Substitutions in an antibody Fv against ribosomal protein L7Ae

The target was the 50S ribosomal protein L7Ae from Spiroplasma.

Target sequence: MGLDLDKILGSLGIISSTGKLIYGSKLFDQIKSQKVKIIFTTSDMGKSQLKKINDKANFYNVKIINNLFDSEKLSKAIGKTNIKSVGVSDENFVKLLLNKIE

Starting Fv, numbered sequentially along each chain: VH: EVQLVESGGGLIQPGGSLRLSCAASGLTISKSLMSWVRQAPGKGLEWVSVLRPNGSTNYAGSVKGRFTISRDNSKNTLYLQMNSLRAEDTAVYYCARTGEDGDSIVWGQGTTVTVSS VL: DIQMTQSPSSLSASVGDRVTITCRASQSISYYLNWYQQKPGKAPKLLIYAADTLQSGVPSRFSGSGSGTDFTLTISSLQPEDFATYYCQQNYNGSRWTFGPGTKVDIK

Predicted structure:
């Protein structure tokens, strides 16, 4: 019943450890090249940046999930700092994540 | 200058088929998010379908299975194939283009489809 | 699908009046709410996107506010050219748009 955020964050951490998590400056480029299949944004993402990423997701038909967790939780889970959005391109990881969300 | 011009509307009997065209100038349809929106007489706006640069599509439930959105990149033209037409499909049909940033939308002037016996 | 409602369905106001139109979504759509103006016989014109961001070339008397489920379009001082029907539209779930039923603004 409801989301298991720890399992979602744990999965993102595993994806990060494989080198297949997309974030930072490369995220927009890979959205435009249609490699990204799902995006997560944090609850504390600024409005201007949030609009920009959601416009790109809509334009390129990329599933986007907002507001599941804040930047502190996401960044800790993936071993980074100040991360507010991430993307996943690997179809198997996307399916794994969707099963935990849906 | 960016322009969208719809054509192909007309009078058709229920059960018939019709193909609408939307010719574009000043923009490249294959690199644009293209939509069809309709407006029945005296009614509000109703989204019909979208075609994205990557080729993915979506349809309103009321037209799914009967309407097909497509494009011909060599002619820079968007299409809406409408099959099994019903009286409730009577409307002005607009094509619309949304840019990557979502802050401008170009609309055509519309083409009228009337489905009547 | 996400249902959109608008209130009022119509109104009459004088030039110079402050006009407020509301829009409600059946579920949270965050900031993904646009406002359109449509005059008779014309295609819709985008006024506001992302709930509160004014489209280029739109007069500053138009403003938007809200997030989540409740949104407002305000015309601070109604002008004669503002006779139109106004629609809200959600774009939260990608490009599967849903429009509100519209609010007709007549000048008294």
């Amino acid at each position: 019943m409801g989301l298991d955020l720890d399992k979602i964050l744990g999965s993102l951490g595993i994806i990060s450890s494989t080198g297949k998590l997309i974030y930072g400056s490369k995220l927009f480029d890979q959205i435009k090249s249609q490699k990204v299949k799902i995006i997560f944004t944090t609850s504390d993402m600024g409005k201007s940046q949030l609009k920009k990423i959601n416009d790109k997701a809509n334009f390129y038909n990329v599933k986007i999930i907002n507001n599941l967790f804040d930047s502190e939780k996401l960044s800790k889970a993936i071993g980074k700092t100040n991360i507010k959005s991430v993307g996943v391109s690997d179809e198997n990881f996307v399916k794994l994540l969707l099963n935990k969300i849906e | 200058e960016v322009q969208l011009v719809e054509s192909g509307g007309g009078l058709i009997q229920p059960g018939g088929s019709l193909r609408l065209s939307c010719a574009a100038s000043g923009l490249t349809i294959s690199k644009s998010l293209m939509s069809w929106v309709r407006q029945a007489p005296g009614k509000g706006l109703e989204w019909v379908s979208v075609l994205r640069p990557n080729g993915s599509t979506n349809y309103a439930g009321s037209v799914k299975g009967r309407f097909t959105i497509s494009r011909d990149n060599s002619k820079n033209t968007l299409y809406l194939q409408m099959n099994s037409l019903r009286a409730e499909d009577t409307a002005v049909y607009y094509c619309a283009r949304t840019g990557e940033d979502g802050d401008s939308i170009v609309w055509g002037q519309g083409t009228t489809v009337t489905v009547s016996s | 699908d996400i249902q959109m409602t608008q209130s009022p369905s119509s109104l009459s106001a004088s030039v110079g009046d402050r006009v407020t139109i509301t829009c409600r979504a059946s579920q949270s759509i965050s900031y993904y709410l646009n406002w359109y103006q449509q005059k008779p016989g014309k295609a819709p014109k985008l006024l506001i996107y992302a709930a509160d961001t004014l489209q280029s070339g739109v007069p500053s008397r138009f403003s938007g506010s809200g997030s989540g489920t409740d949104f407002t379009l305000t015309i601070s001082s109604l002008q004669p050219e503002d006779f139109a029907t106004y629609y809200c539209q959600q774009n939260y779930n990608g490009s599967r748009w849903t429009f509100g039923p519209g609010t007709k603004v007549d000048i008294k």

All structures and binding outcomes were computed predictions, not measurements.

Trial 1. The substitution was Y to A at light-chain position 31, where the CDR-L1 tyrosine had rested against target K47 and L50. The predicted effect on binding was neutral, and the starting design remained the reference. Alanine made no lasting contact, but light-chain Y32 now reached target K51 and light-chain Y92 reached target N66, which may have compensated.

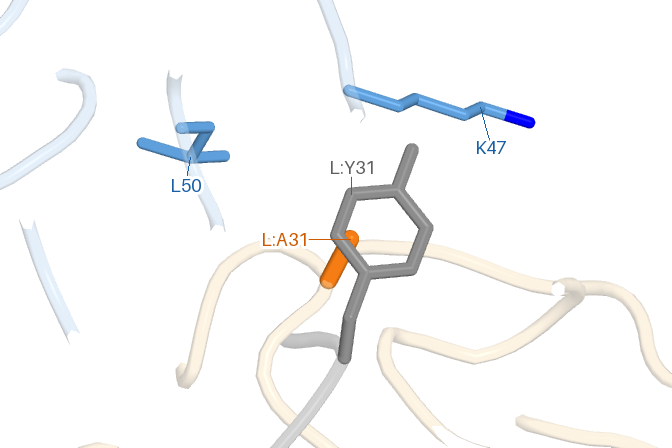
Light-chain Y to A at position 31 near target K47 and L50, with the old side chain gray, the new one orange and target residues blue. In every panel, a dashed line is a polar contact in that particular model; the text goes by what most predictions agree on, which may be fewer bonds.

Trial 2. Two heavy-chain substitutions were combined: L to S at position 33 and E to W at position 100. L33 had lain against target N58 and F59, while E100 had touched target K56, F59 and Y60 and hydrogen-bonded to Y60. The pair weakened predicted binding and was dropped. No reliable pose emerged. Lost nonpolar contact or the bulk of tryptophan could have been responsible.

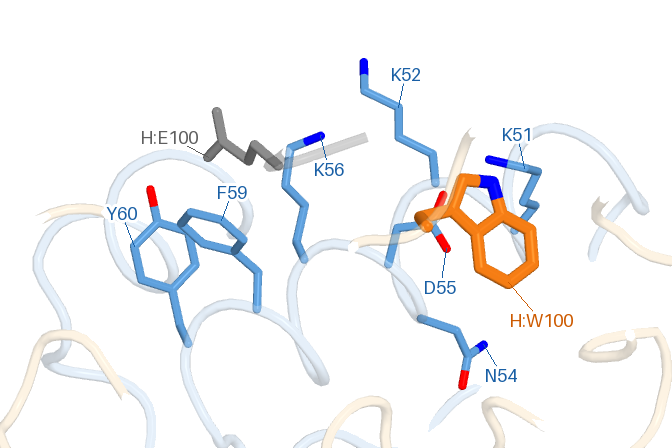
Heavy-chain E to W at position 100, overlaid on the reference pose near target K56, F59 and Y60.

Trial 3. Heavy-chain L to S at position 33 was paired with heavy-chain E to P at position 100, again replacing residues that touched target F59 and its neighbors. This left the Fv a weaker predicted binder, and it was discarded. The pose was again uncertain. Proline removes the carboxylate and constrains the backbone, but the serine shared with trial 2 could equally have explained both results.

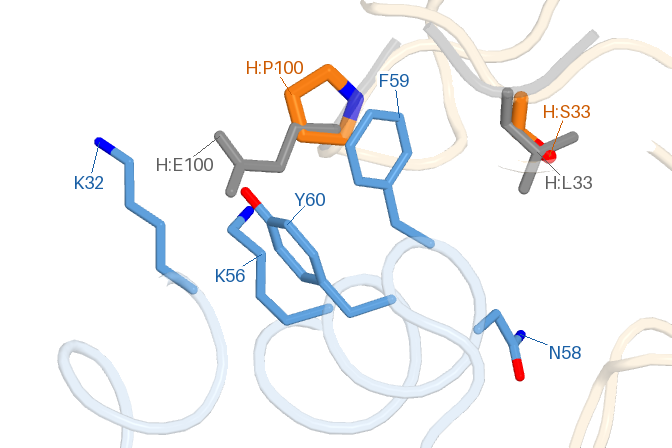
Heavy-chain E to P at position 100 and L to S at position 33, near target K56, N58, F59 and Y60.

Trial 4. The substitutions were T to P at heavy-chain position 98 and G to E at light-chain position 94. The old residues had only grazed target F59 and N58, respectively. Relative to the reference, the modelled interaction was weaker, and neither was kept. The complex could not be placed with confidence. Either substitution might have distorted its CDR3 loop, since adding proline and removing glycine both restrict a backbone.

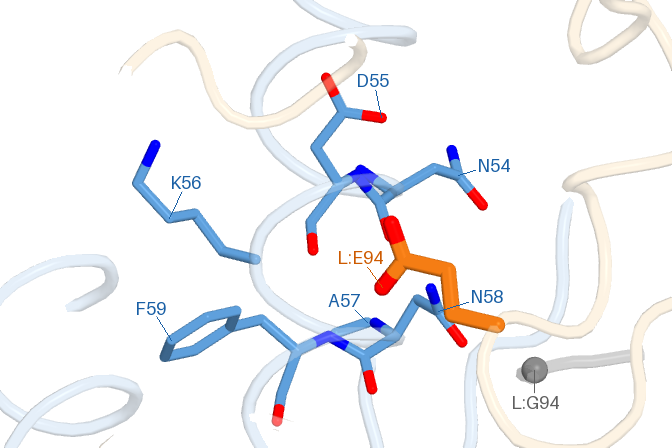
Light-chain G to E at position 94, overlaid on the reference pose near target N58 and F59.

Trial 5. R to K at heavy-chain position 52 was combined with Y to F at light-chain position 31. The arginine had hydrogen-bonded to the backbone of target N58 and touched target N61; the tyrosine had touched target K47 and L50. Predicted binding showed a large increase, and this became the reference. Heavy-chain K52 kept the old contacts and added hydrogen bonds to target N58 and N61, while light-chain F31 also reached target K51. Light-chain A50 gained a backbone hydrogen bond to target K47, and heavy-chain N54 lost its packing against target Q34. A better-placed amine and a less polar ring were both plausible contributors, but were not separated.

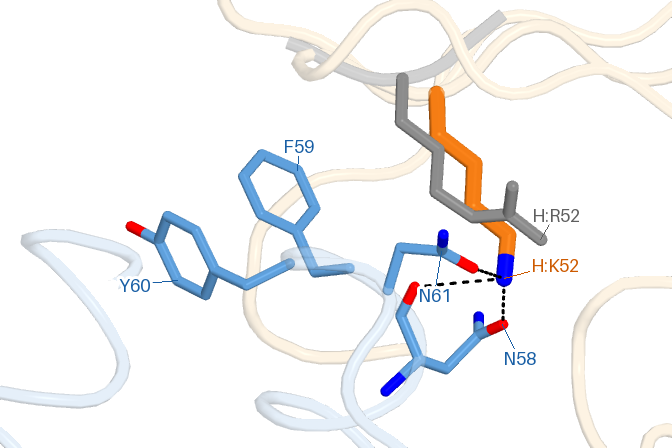
Heavy-chain R to K at position 52, beside target N58 and N61.

Trial 6. The substitution was D to Q at light-chain position 52, whose aspartate had formed a salt bridge with target K47. The variant was predicted to underperform the reference by a wide margin and was set aside. Glutamine scarcely reached the lysine, and the backbone hydrogen bond from light-chain A50 to it also disappeared. The negative charge had probably anchored CDR-L2 to this end of the target helix.

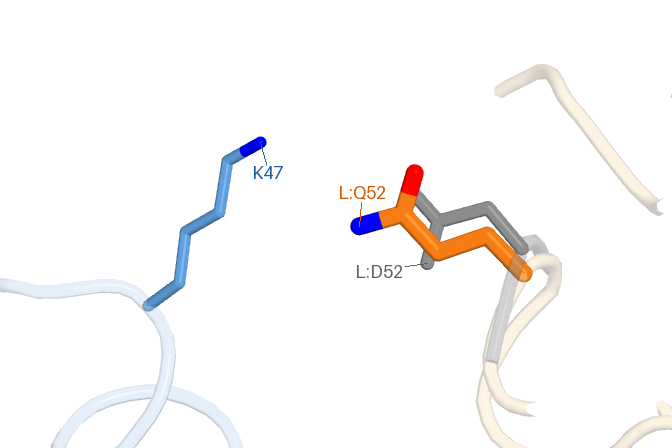
Light-chain D to Q at position 52 beside target K47, with the reference overlaid on the new pose.

Trial 7. Heavy-chain E to T at position 100 was tested alone. In the reference, this glutamate had bridged to target K32, touched target K56, F59 and Y60, and hydrogen-bonded to Y60. The computed effect was strongly unfavorable, so glutamate stayed. No dependable pose was obtained. Short, neutral threonine presumably could neither span the aromatic patch nor pair with a nearby lysine.

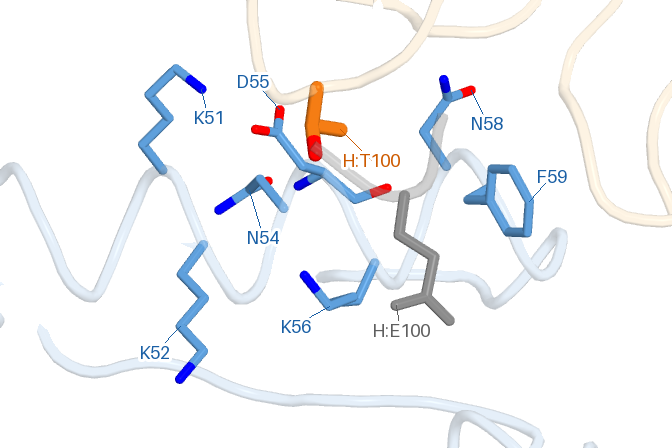
Heavy-chain E to T at position 100, overlaid on the reference pose near target K56, N58 and F59.

Trial 8. The substitution was Y to F at light-chain position 32, where tyrosine had both touched and hydrogen-bonded to target N54. It greatly improved predicted binding and entered the reference. Phenylalanine gave up the hydrogen bond but lay against target L50, K51 and N54. Without its hydroxyl, the ring probably settled better onto the leucine and the lysine's hydrocarbon stem. The gain came despite heavy-chain D103 approaching the like-charged target D55.

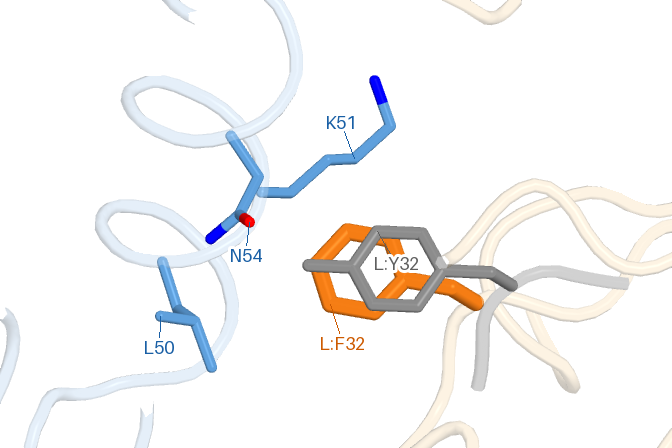
Light-chain Y to F at position 32, beside target L50, K51 and N54.

Trial 9. Next came F to T at light-chain position 32, replacing the ring that covered target L50, K51 and N54. This left a much weaker predicted binder, and phenylalanine was retained. Threonine held no stable contact and was probably too short. CDR-H3 contacts also shifted: heavy-chain E100 lost a salt bridge with target K56, and heavy-chain G102 lost a backbone hydrogen bond to target D55.

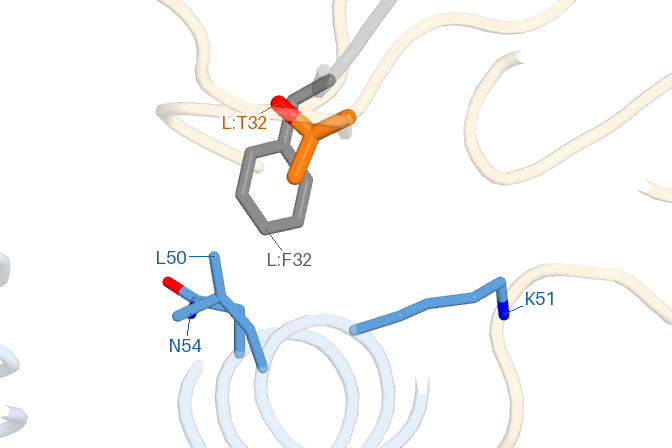
Light-chain F to T at position 32, near target L50, K51 and N54.

Trial 10. I to L at heavy-chain position 29, which had no persistent target contact, accompanied F to D at light-chain position 32, which had covered target L50, K51 and N54. Against the reference, the modelled interaction was far weaker, and both were dropped. The leucine likewise stayed off the target. The aspartate lost the ring's packing and sat near target D55, while heavy-chain E100 and D103 lost salt bridges to target K56 and K51. Lost packing and charge repulsion were the likelier causes, though the aspartate was not tested alone.

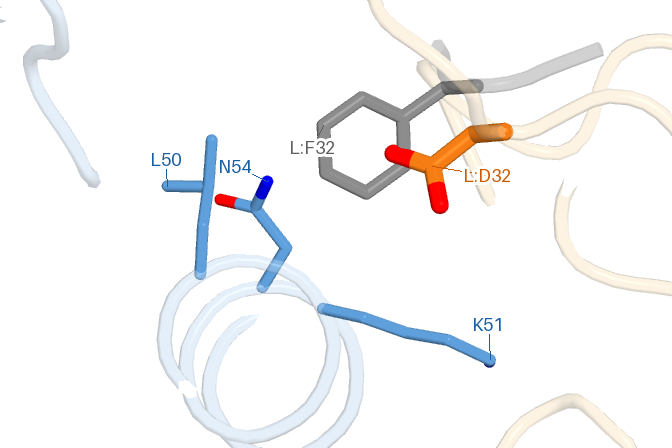
Light-chain F to D at position 32, near target L50, K51 and N54.

Trial 11. The substitution was S to I at light-chain position 30, where serine had just brushed target L50. Predicted binding increased, and the variant became the reference. Isoleucine nestled against target L50 and N66, and light-chain Y92 gained a hydrogen bond to that asparagine. The larger nonpolar side chain probably extended the hydrophobic surface formed by light-chain F31 and F32.

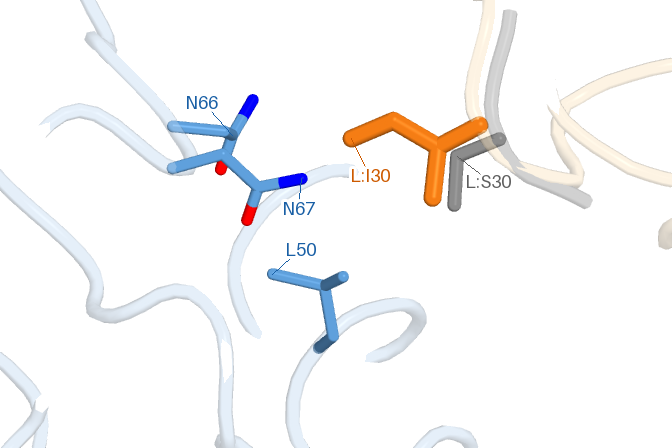
Light-chain S to I at position 30, near target L50, N66 and N67.

Trial 12. Y to A at light-chain position 49 replaced a framework ring that had leaned on target K51. The variant roughly matched the reference in predicted binding, and tyrosine was kept. Alanine did not hold contact with the target, and heavy-chain D101 switched its salt bridge from target K56 to K51. The ring seemed dispensable, perhaps because other residues already surrounded that lysine.

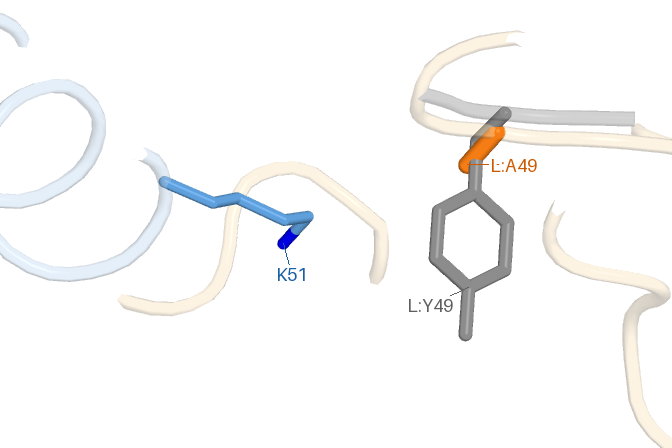
Light-chain Y to A at position 49, beside target K51.

Trial 13. Two light-chain substitutions restored starting residues: I to S at position 30 and F to Y at position 31. The isoleucine had touched target L50 and N66, and the phenylalanine target K47, L50 and K51. The predicted effect was strongly unfavorable, and the reference stood. Serine hardly met target L50, tyrosine touched only target K47, and heavy-chain E100 lost its salt bridge with target K56. Together the more polar residues appeared to uncover the leucine.

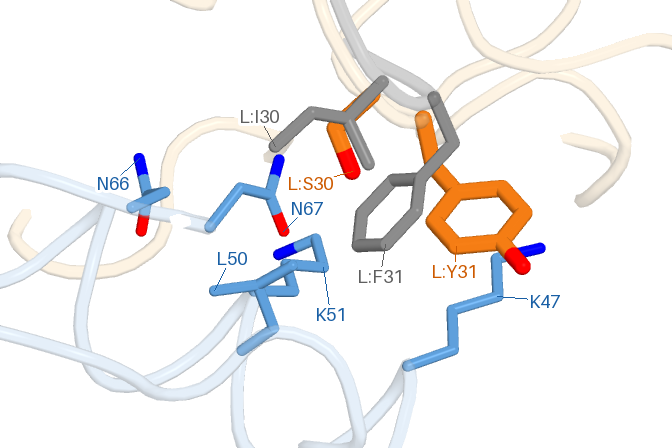
Light-chain I to S at position 30 and F to Y at position 31, near target K47, L50, K51 and N66.

Trial 14. The substitution was F to Q at light-chain position 32, the ring lying on target L50, K51 and N54. It sharply weakened predicted binding and was not kept. Glutamine hydrogen-bonded to target D55 instead. Light-chain N91 and G94 gained backbone hydrogen bonds to target N58, while heavy-chain K52 lost a hydrogen bond there. The new polar contacts apparently could not replace the ring's packing.

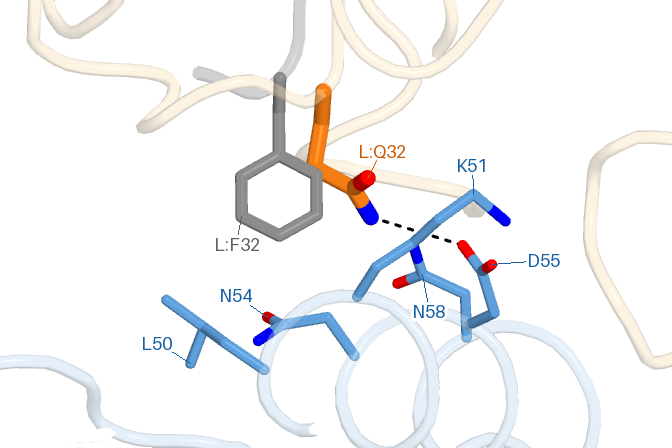
Light-chain F to Q at position 32, near target L50, K51, N54, D55 and N58.

Trial 15. F to W at light-chain position 32 put a larger ring at the site touching target L50, K51 and N54. The Fv was left a far weaker predicted binder, so phenylalanine stayed. Tryptophan preserved that packing and hydrogen-bonded to target D55. However, heavy-chain G102 lost its backbone bond to target D55, and heavy-chain D103 its salt bridge with target K51. The extra bulk may have displaced CDR-H3.

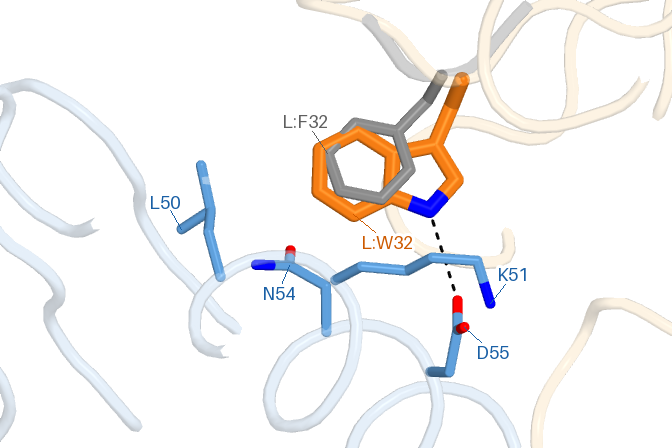
Light-chain F to W at position 32, beside target L50, K51, N54 and D55.

Trial 16. The substitution was F to E at light-chain position 31, whose ring had touched target K47, L50 and K51. Compared with the reference, the computed interaction was much weaker, and the variant was dropped. Glutamate formed a salt bridge with target K47 but left L50 and K51. Heavy-chain K52 also lost a hydrogen bond to target N58, and heavy-chain E100 its bridge to target K56. An exposed charge pair was probably a poor trade for nonpolar contact.

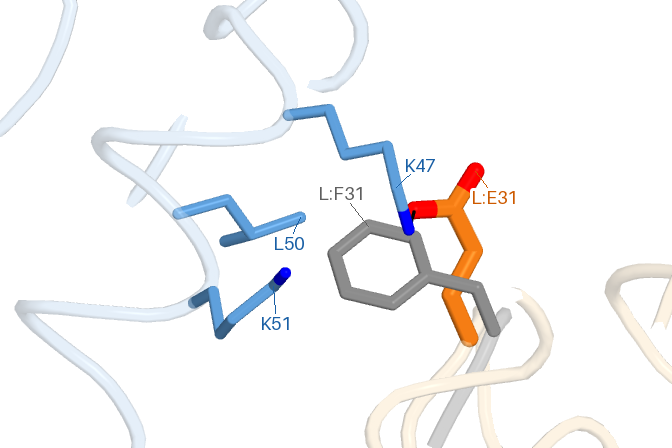
Light-chain F to E at position 31, near target K47, L50 and K51.

Trial 17. The substitution was A to K at light-chain position 50. The alanine had touched target K51 and made a backbone hydrogen bond to target K47. Predicted binding decreased, and alanine was retained. Lysine kept both interactions and added packing against target K47, so the contacts alone did not explain the loss. A positive charge beside these target lysines may have been repelled.

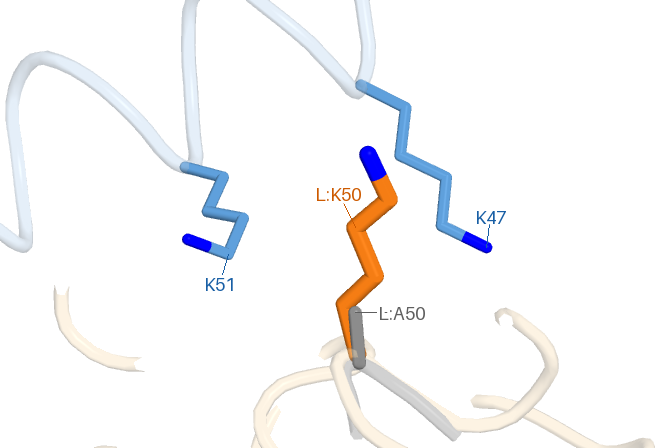
Light-chain A to K at position 50, beside target K47 and K51.

Trial 18. The substitution was L to I at heavy-chain position 33, where leucine had rested on target F59. This variant was predicted to bind about as well as the reference, which was left unchanged. Isoleucine touched target N58 as well as F59, while light-chain S95 lost a backbone hydrogen bond to target N58. Either aliphatic side chain seemed adequate here.

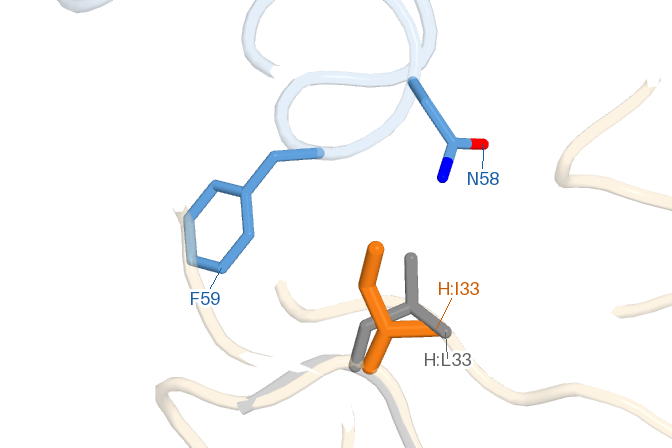
Heavy-chain L to I at position 33, beside target N58 and F59.

The best design was the reference from trial 11. It carried heavy-chain R to K at position 52 and light-chain S to I at position 30, Y to F at position 31 and Y to F at position 32. Its interface was modelled with confidence, and its predicted binding was far better than that of the start.

Final sequence: VH: EVQLVESGGGLIQPGGSLRLSCAASGLTISKSLMSWVRQAPGKGLEWVSVLKPNGSTNYAGSVKGRFTISRDNSKNTLYLQMNSLRAEDTAVYYCARTGEDGDSIVWGQGTTVTVSS VL: DIQMTQSPSSLSASVGDRVTITCRASQSIIFFLNWYQQKPGKAPKLLIYAADTLQSGVPSRFSGSGSGTDFTLTISSLQPEDFATYYCQQNYNGSRWTFGPGTKVDIK

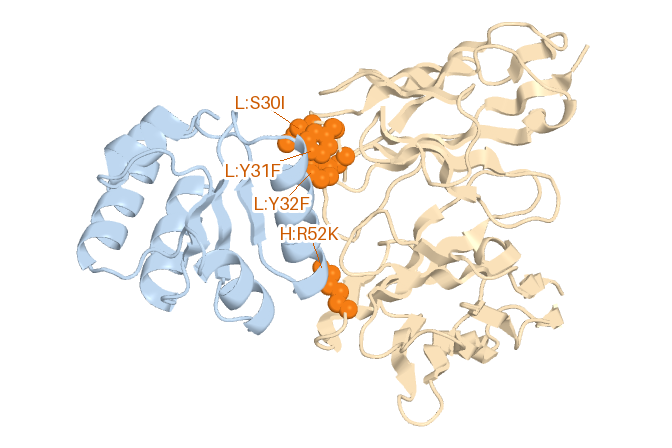
The final complex, with the target pale blue, the binder pale orange and side chains that differ from the start as orange spheres.

The predictions favored nonpolar cover over the target helix around L50 and K51, supplied by light-chain I30, F31 and F32. Position 32 was especially selective: phenylalanine beat tyrosine, tryptophan and the smaller polar residues tried. They also favored acids near target lysines, with light-chain D52 facing K47 and heavy-chain E100 reaching K56 while lying across target F59 and Y60. Heavy-chain position 33 accepted leucine or isoleucine against target F59. Heavy-chain K52 supplied hydrogen bonds to target N58 and N61, although its benefit was never isolated. The things to avoid, according to these predictions, were replacing either acid with a neutral residue, placing lysine at light-chain position 50, and trading the CDR-L1 phenylalanines for polar or bulkier side chains, even ones offering a new hydrogen bond or salt bridge.